An arginine sits on a helical face of CueR, a bacterial HTH-type transcriptional regulator, in a site that mixes charged side chains with tyrosines and isoleucines. That face is our target, and the binder is an antibody Fv.

Target sequence: MNIGMVASESGLPAKTIRYYEDIGLITPSRLENGYRSYNQQDAEKLRFLQRARSLGFSIEDCRKLLSLYEDKNRASADVKAVARKHLGKVEQKIRELESLRGTLNELVKCCHGDDRPDCPIINDLTGKEA

Starting design: VH: QVQLQESGPGLVKPSETLSLTCTVSDFSVGLPVWHWVRQAPGKGLEWLGVIYPKGRTTYNTPFTSRLTISVDTSKNQFSLKLSSVTAADTAVYYCARQEESYFDHWGQGTLVTVSS VL: EIVLTQSPDFQSVTPKEKVTITCRASQSIDDDLHWYQQKPDQSPKLLIKHASTLESGIPSRFSGSGSGTDFTLTINSLEAEDAATYYCQQDDDYLTTFGQGTKLEIK

Folding the sequences together gives this model.
């Protein structure tokens, strides 16, 4: 596969794929004409990177996870530790979004569509809880 | 957390070589992409150049004959050398880390004055 | 080389007003345009990446939009602490450029 094909398959811009090569996250082969050639494993790594980055994993987290994926002697505890740390961050973001959803639901149900001053969405946005 | 700190002489004589070092804390200097950026007093940001892992470099066109960027993995540092300086090279110099296509970490900057 | 041209160069603004700053690229850069804030005597600070994605810890009054060649940074309700110089930046495989900067001062 060339860079255009693997960009389409992974959902990553070609520029991002070249950046990942430059920092050592992937190492594609080179053809005789100097163009990059991506195999199935490269495409799998790029799809992994796209998904992990979209979930909020840092480049450093992705480097660790890819290293553990490629290490035949890896301890599953190391992979679990990276995932657990990130899961905590994801769970906090979910709680924030659920609070916003709750406030918006109350706005839809309880807002009179007039100038009344009481507004639960204002209290939530200011961070005043219980 | 990643921290960057520029160091080097604050005063350099015209025609000599300006030499700066960026010390990287809490992260390996050999893994990411590093940049030098400068800002003359009262002026905007000017990109100088970049160094990638394994030592590949790219320099802004006006500086290609005078600029050298290098990495020392044993000291966890990367460096800038700018030869044949003039007063026009007086600026605050920043080191920065690139993530994807943007700079997520910057040093505090160090002022270098080129004067007799 | 991709040139980024900001407008205006300078703007004196009143607190609570909406402020709009533009950045125009000399050729299409899709959405790969980033915004920085630099307060006096400080290093630049990333505000917005990829035209519209707010960096963690940046107040929601900041927003960005655009793609291709025309990009906009908006401050919806200006606060006194937003007095700073703002830069756009792009990266084109080995070549980084900044806009010339837009300085905001409080009236």
């Amino acid at each position: 596969m060339n860079i255009g094909m693997v960009a389409s398959e992974s959902g990553l811009p070609a520029k991002t794929i070249r950046y990942y090569e430059d920092i050592g996250l992937i190492t594609p082969s080179r053809l005789e004409n100097g163009y990059r050639s991506y195999n199935q494993q490269d495409a799998e790594k790029l799809r992994f990177l796209q998904r992990a980055r979209s979930l909020g994993f840092s480049i450093e987290d992705c480097r660790k996870l890819l290293s553990l994926y490629e290490d035949k002697n890896r301890a599953s505890a190391d992979v679990k530790a990276v995932a657990r740390k990130h899961l905590g961050k994801v769970e906090q973001k979910i709680r924030e979004l659920e609070s916003l959803r709750g406030t918006l639901n109350e706005l839809v149900k309880c807002c009179h569509g007039d100038d009344r001053p009481d507004c639960p969405i204002i209290n939530d946005l200011t961070g005043k809880e219980a | 957390q990643v921290q960057l700190q520029e160091s080097g002489p604050g005063l350099v004589k015209p025609s000599e070589t300006l030499s700066l070092t960026c010390t990287v804390s809490d992260f390996s200097v050999g893994l990411p992409v590093w940049h030098w950026v400068r800002q003359a007093p009262g002026k905007g940001l000017e990109w100088l150049g970049v160094i990638y892992p394994k030592g590949r470099t790219t320099y802004n066109t006006p500086f290609t004959s005078r600029l050298t960027i290098s990495v020392d993995t044993s000291k966890n540092q990367f460096s800038l050398k700018l030869s044949s300086v003039t007063a026009a090279d007086t600026a605050v110099y920043y080191c920065a880390r690139q993530e994807e296509s943007y700079f997520d970490h910057w040093g505090q900057g160090t002022l270098v004055t080129v004067s007799s | 080389e991709i040139v980024l041209t900001q407008s205006p160069d300078f703007q004196s603004v009143t607190p609570k007003e909406k402020v709009t700053i533009t950045c125009r690229a000399s050729q299409s850069i899709d959405d790969d345009l980033h915004w920085y804030q630099q307060k006096p005597d400080q290093s630049p600070k990333l505000l917005i990446k990829h035209a519209s994605t707010l960096e963690s810890g940046i107040p929601s009054r900041f927003s960005g939009s655009g793609s291709g060649t025309d990009f906009t940074l908006t401050i919806n309700s200006l606060e006194a602490e937003d007095a700073a110089t703002y830069y756009c930046q792009q990266d084109d495989d080995y070549l980084t450029t900044f806009g010339q900067g837009t300085k905001l001062e409080i009236k």

Every complex here is a computed model, and every outcome is a prediction rather than a measurement. H: and L: mark the binder's heavy and light chains, each numbered sequentially, and target residues have no prefix. Our arginine is Arg53, which starts out paired with H:Glu99 and H:Glu100 in CDR-H3.

## Round 1: H:E100Q

Were the binder to carry H:E100Q, how would it fare relative to the starting design?

Prediction: Likely far worse.

H:Glu100 forms a salt bridge with Arg53, rests against Tyr19 and makes a backbone hydrogen bond to it. Glutamine has nearly the same shape but no charge, and the variant finds no reliable pose. Losing the charge is the plausible cause.

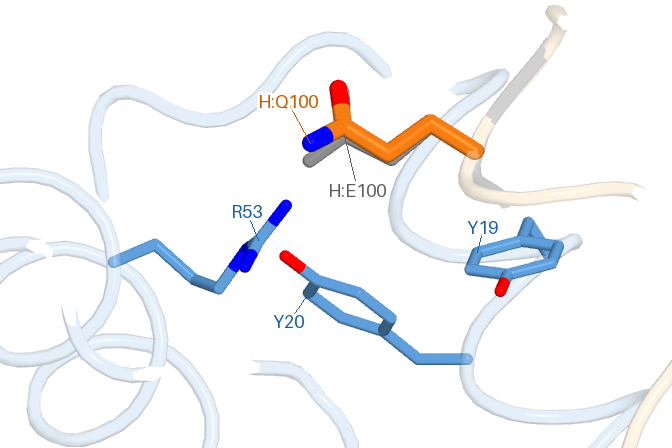
H:E100Q laid onto the earlier pose, with the old side chain gray, the new one orange, and target Tyr19, Tyr20 and Arg53 blue. Here and below, any dashes link polar atoms that lie close in one sampled model; the text follows the consensus of the predictions, so the two can differ.

## Round 2: H:E99D

Does H:E99D cost us anything in binding?

Prediction: No, it gains a great deal.

Aspartate is one methylene shorter. It keeps the salt bridge to Arg53 and gives up contact with Ile59, while neighboring H:Glu100 now reaches Thr16. The shorter acid may let the loop seat more closely. We carry H:E99D forward.

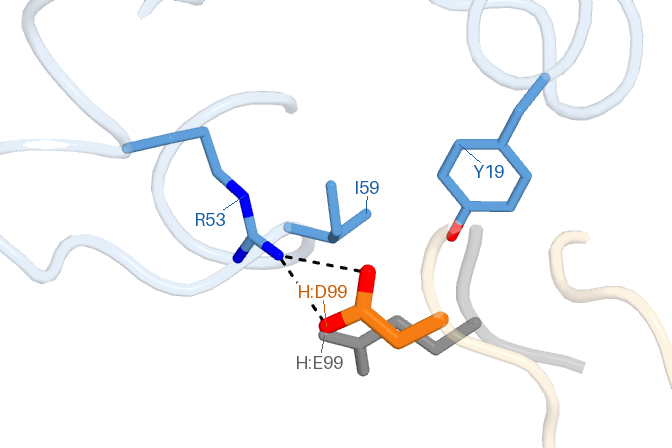
H:E99D with target Tyr19, Arg53 and Ile59.

## Round 3: H:E100I

How does H:E100I fare against the best design so far?

Prediction: It fares worse.

Isoleucine still lies against Thr16 and Tyr19, but it cannot pair with Arg53, and the pose shifts. Nonpolar contact apparently does only part of the glutamate's job.

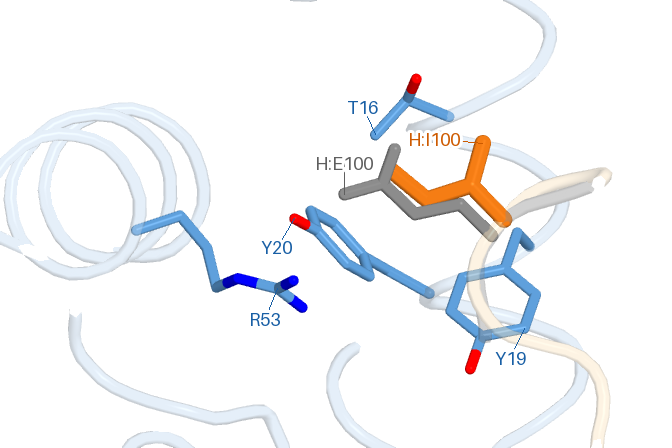
H:E100I with target Thr16, Tyr19, Tyr20 and Arg53.

## Round 4: H:E100V

How would you rate H:E100V: helps, hurts, or neutral?

Prediction: It hurts.

The smaller valine also holds Thr16 and Tyr19 and loses the Arg53 salt bridge. L:Tyr94 picks up a contact with Tyr19, which seems too little to repay the missing charge.

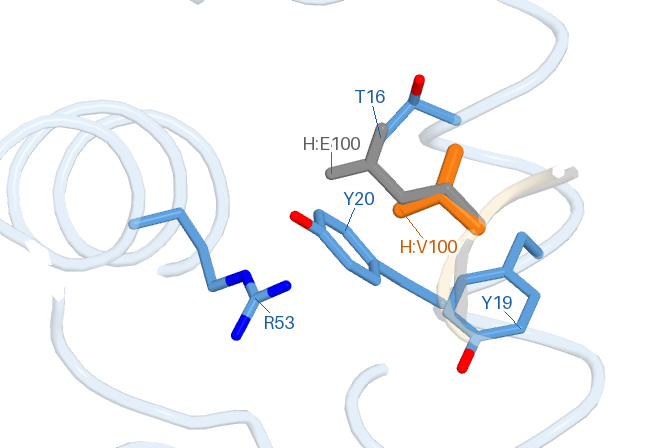
H:E100V beside target Thr16, Tyr19, Tyr20 and Arg53.

## Round 5: L:D91N

Is the effect of L:D91N on affinity positive, negative, or null?

Prediction: Essentially null.

In CDR-L3, L:Asp91 meets Lys15 through a salt bridge and a backbone hydrogen bond. Asparagine keeps only the hydrogen bond. This charge looks dispensable, perhaps because L:Asp32 also pairs with Lys15. With nothing gained, the aspartate stays.

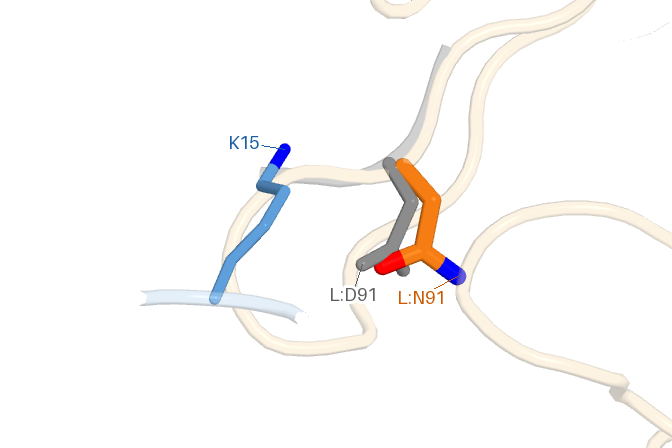
L:D91N with target Lys15.

## Round 6: H:D99Y

Does H:D99Y compromise recognition of the target?

Prediction: Yes, severely.

A short acid paired with Arg53 becomes a large neutral ring, and the model no longer places the binder with confidence. Lost charge and crowding could both contribute, and this mutation cannot separate them.

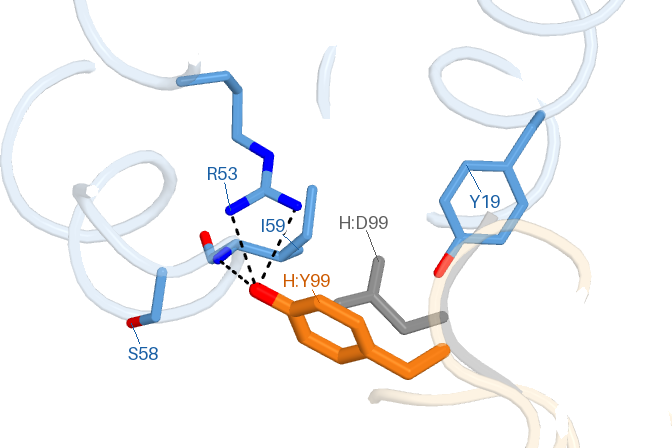
H:D99Y with target Tyr19, Arg53, Ser58 and Ile59.

## Round 7: H:Y52N

Were the binder to carry H:Y52N, how would it compare with the best design so far?

Prediction: Likely on par.

H:Tyr52 in CDR-H2 leans on Asp22, which asparagine only grazes. The pose shifts, bringing H:Pro53 against Ile23 and H:Lys54 into a salt bridge with Glu21. Gains and losses may cancel, and the mutation is not kept.

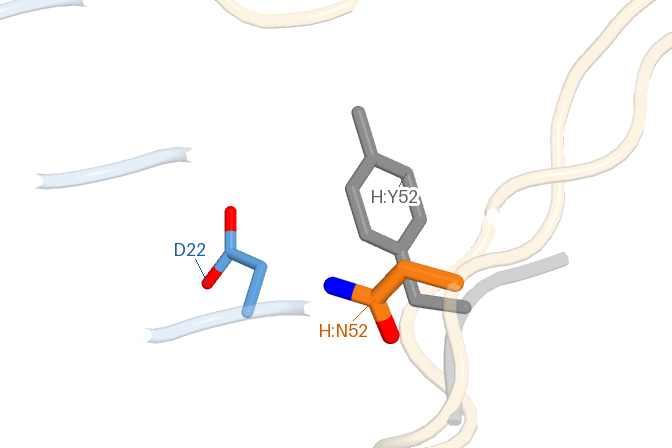
H:Y52N with target Asp22.

## Round 8: L:D91S

Does L:D91S cost us any binding?

Prediction: No real cost; binding holds.

Like asparagine, serine drops the salt bridge to Lys15 and preserves the backbone hydrogen bond. That strengthens the inference that a small polar residue is enough here. The best design so far is unchanged.

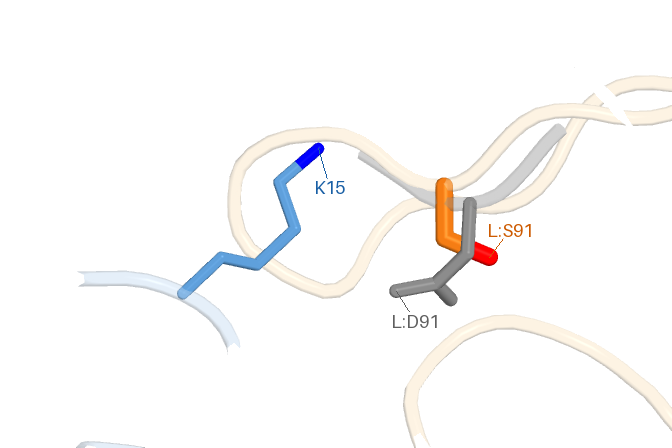
L:D91S beside target Lys15.

## Round 9: H:E100R

Briefly, how does H:E100R fare against the best design so far?

Prediction: It fares far worse.

The glutamate touches Thr16 and Tyr19 and attracts Arg53. Arginine puts a longer, positive side chain in its place, and no dependable pose emerges. Repulsion from Arg53 is plausible, although the glutamine result suggests that simply removing the acid can be very damaging.

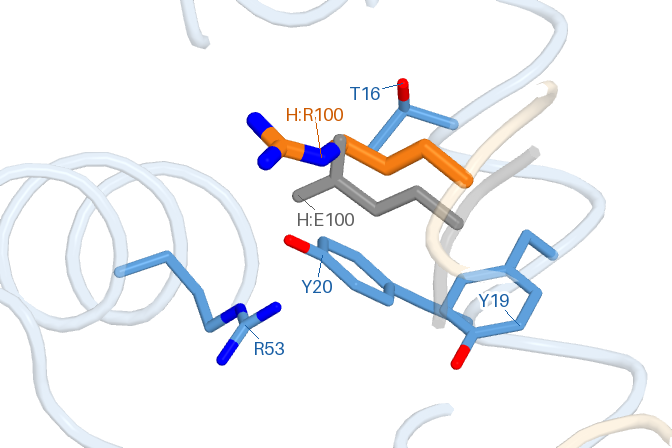
H:E100R with target Thr16, Tyr19, Tyr20 and Arg53.

## Round 10: H:R97K

Does H:R97K help, hurt, or make no difference?

Prediction: It hurts.

In the best design so far, H:Arg97 of CDR-H3 forms a salt bridge with Glu60. Lysine keeps that pairing, yet H:Glu100 loses its contact with Thr16. Arginine's broad guanidinium group may help position the loop in a way that charge alone does not.

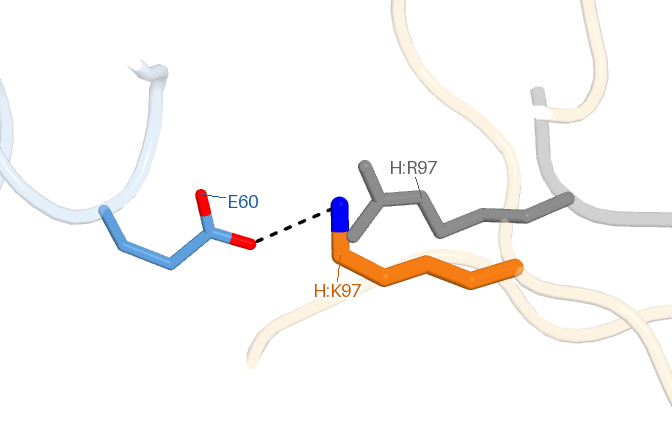
H:R97K with target Glu60.

## Round 11: H:Y52V

Is the effect of H:Y52V on affinity positive, negative, or null?

Prediction: Positive.

The tyrosine's contact with Asp22 goes, and valine makes no lasting contact with the target. Next door, H:Pro53 settles against Ile23, so removing the ring may make room for that nonpolar pairing. Asparagine allows the same pairing without a net gain, however, so the contacts do not fully explain valine's advantage. We carry H:Y52V forward alongside H:E99D.

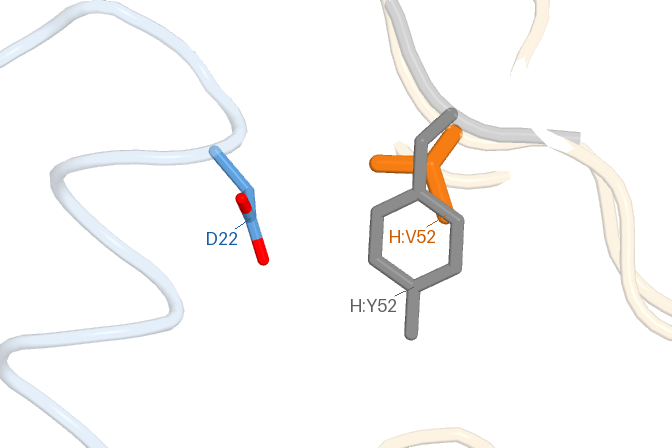
H:Y52V beside target Asp22.

## Round 12: H:R97W

Does H:R97W compromise recognition of the target?

Prediction: Yes, recognition suffers badly.

Tryptophan cannot form the salt bridge and only brushes Glu60. The damage spreads: H:Phe27 leaves Glu60, H:Leu31 leaves Arg63, and H:Glu100 no longer rests on Tyr19. The bulky ring probably disturbs the seating of both CDR-H1 and CDR-H3.

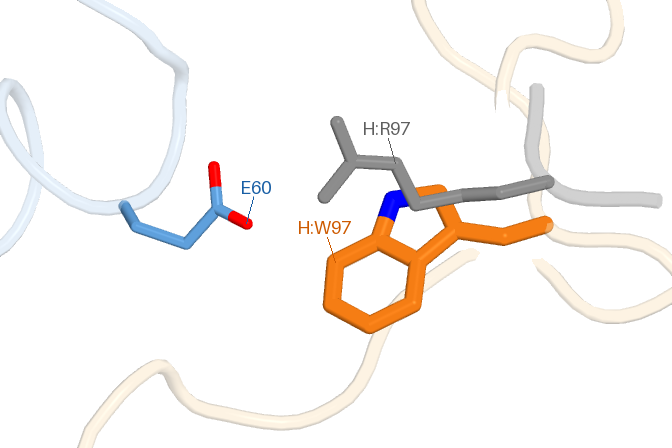
H:R97W with target Glu60.

## Round 13: H:P32N

Were the binder to carry H:P32N, how would it fare relative to the best design so far?

Prediction: Likely better.

H:Pro32 in CDR-H1 hardly reaches Ile23, and asparagine only skims Ile23, Glu60 and Arg63. The larger changes lie elsewhere. As the pose shifts, H:Leu31 gains a backbone hydrogen bond to Arg63 and H:Tyr102 a hydrogen bond to Arg53, while L:Asp32 loses its close packing against Lys15. Replacing the rigid proline may free the backbone to fit the target. We carry H:P32N forward too.

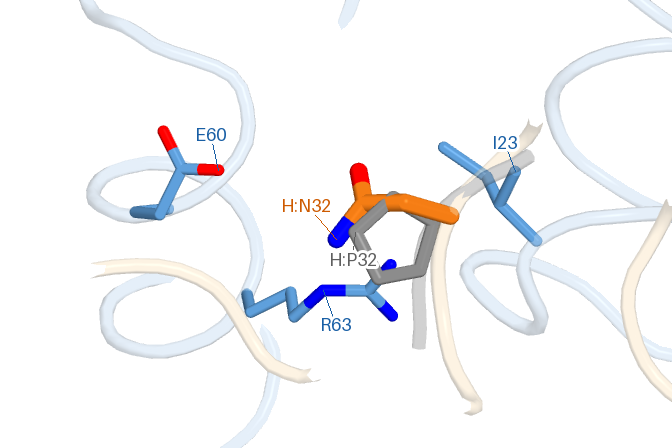
H:P32N with target Ile23, Glu60 and Arg63.

## Round 14: L:D93Y

Does L:D93Y cost us anything in binding?

Prediction: No, binding stays about the same.

L:Asp93 in CDR-L3 forms a salt bridge with Arg18, whereas tyrosine lies against both Lys15 and Arg18. An aromatic ring can sit comfortably along such long basic side chains, which may offset the lost ion pair. The aspartate stays.

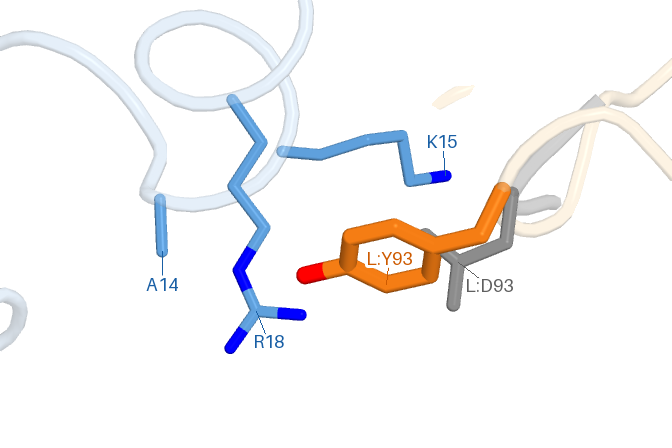
L:D93Y with target Ala14, Lys15 and Arg18.

## Round 15: L31M in the heavy chain

How does H:L31M compare with the best design so far?

Prediction: It fares about equally.

Leucine and methionine both press against Arg63 and make the backbone hydrogen bond to it. The two nonpolar side chains are similar in size and appear interchangeable at this CDR-H1 position. Leucine stays.

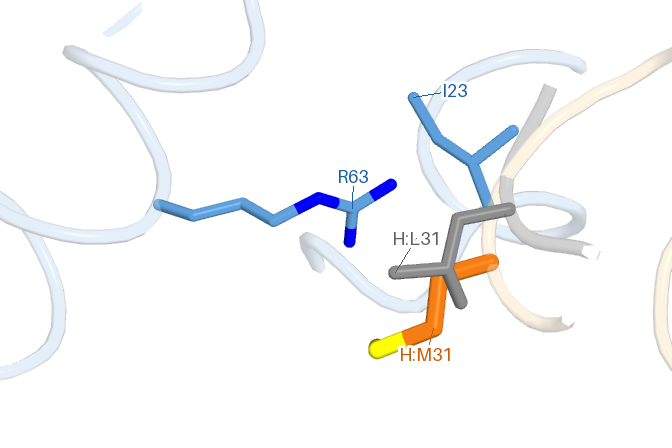
H:L31M with target Ile23 and Arg63.

## What the target asks of a binder

The best design overall carries H:E99D, H:Y52V and H:P32N. It is predicted to bind far better than the start, and its interface is modeled with confidence.

Final design: VH: QVQLQESGPGLVKPSETLSLTCTVSDFSVGLNVWHWVRQAPGKGLEWLGVIVPKGRTTYNTPFTSRLTISVDTSKNQFSLKLSSVTAADTAVYYCARQDESYFDHWGQGTLVTVSS VL: EIVLTQSPDFQSVTPKEKVTITCRASQSIDDDLHWYQQKPDQSPKLLIKHASTLESGIPSRFSGSGSGTDFTLTINSLEAEDAATYYCQQDDDYLTTFGQGTKLEIK

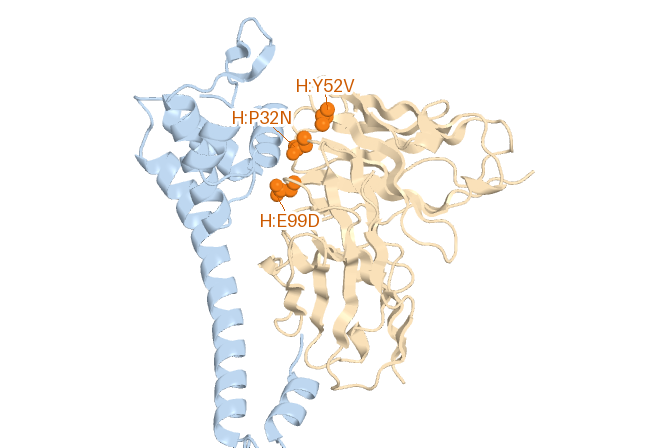
The whole final complex, with the target pale blue, the binder pale orange, and side chains that differ from the start as orange spheres.

Above all, the predictions favor a CDR-H3 that matches the target's charges. Arg53 wants the short acid H:Asp99 together with H:Glu100, which also covers Thr16 and Tyr19. Glu60 wants H:Arg97, and even lysine falls short there.

Around that core, the models prefer valine at H:52 and asparagine at H:32, apparently for the contacts they allow other residues to make. Leucine or methionine at H:31 suits Arg63. H:Phe27 on Glu60, and H:Arg56 and L:Tyr94 on Asp22, also belong to the modeled interface, though no mutation tests them. CDR-L3 is more forgiving where it faces Lys15 and Arg18, accepting small polar residues at L:91 and either aspartate or tyrosine at L:93.

The changes to avoid, by these predictions, are neutralizing or reversing the charge at H:100 and placing a bulky aromatic at H:97 or H:99.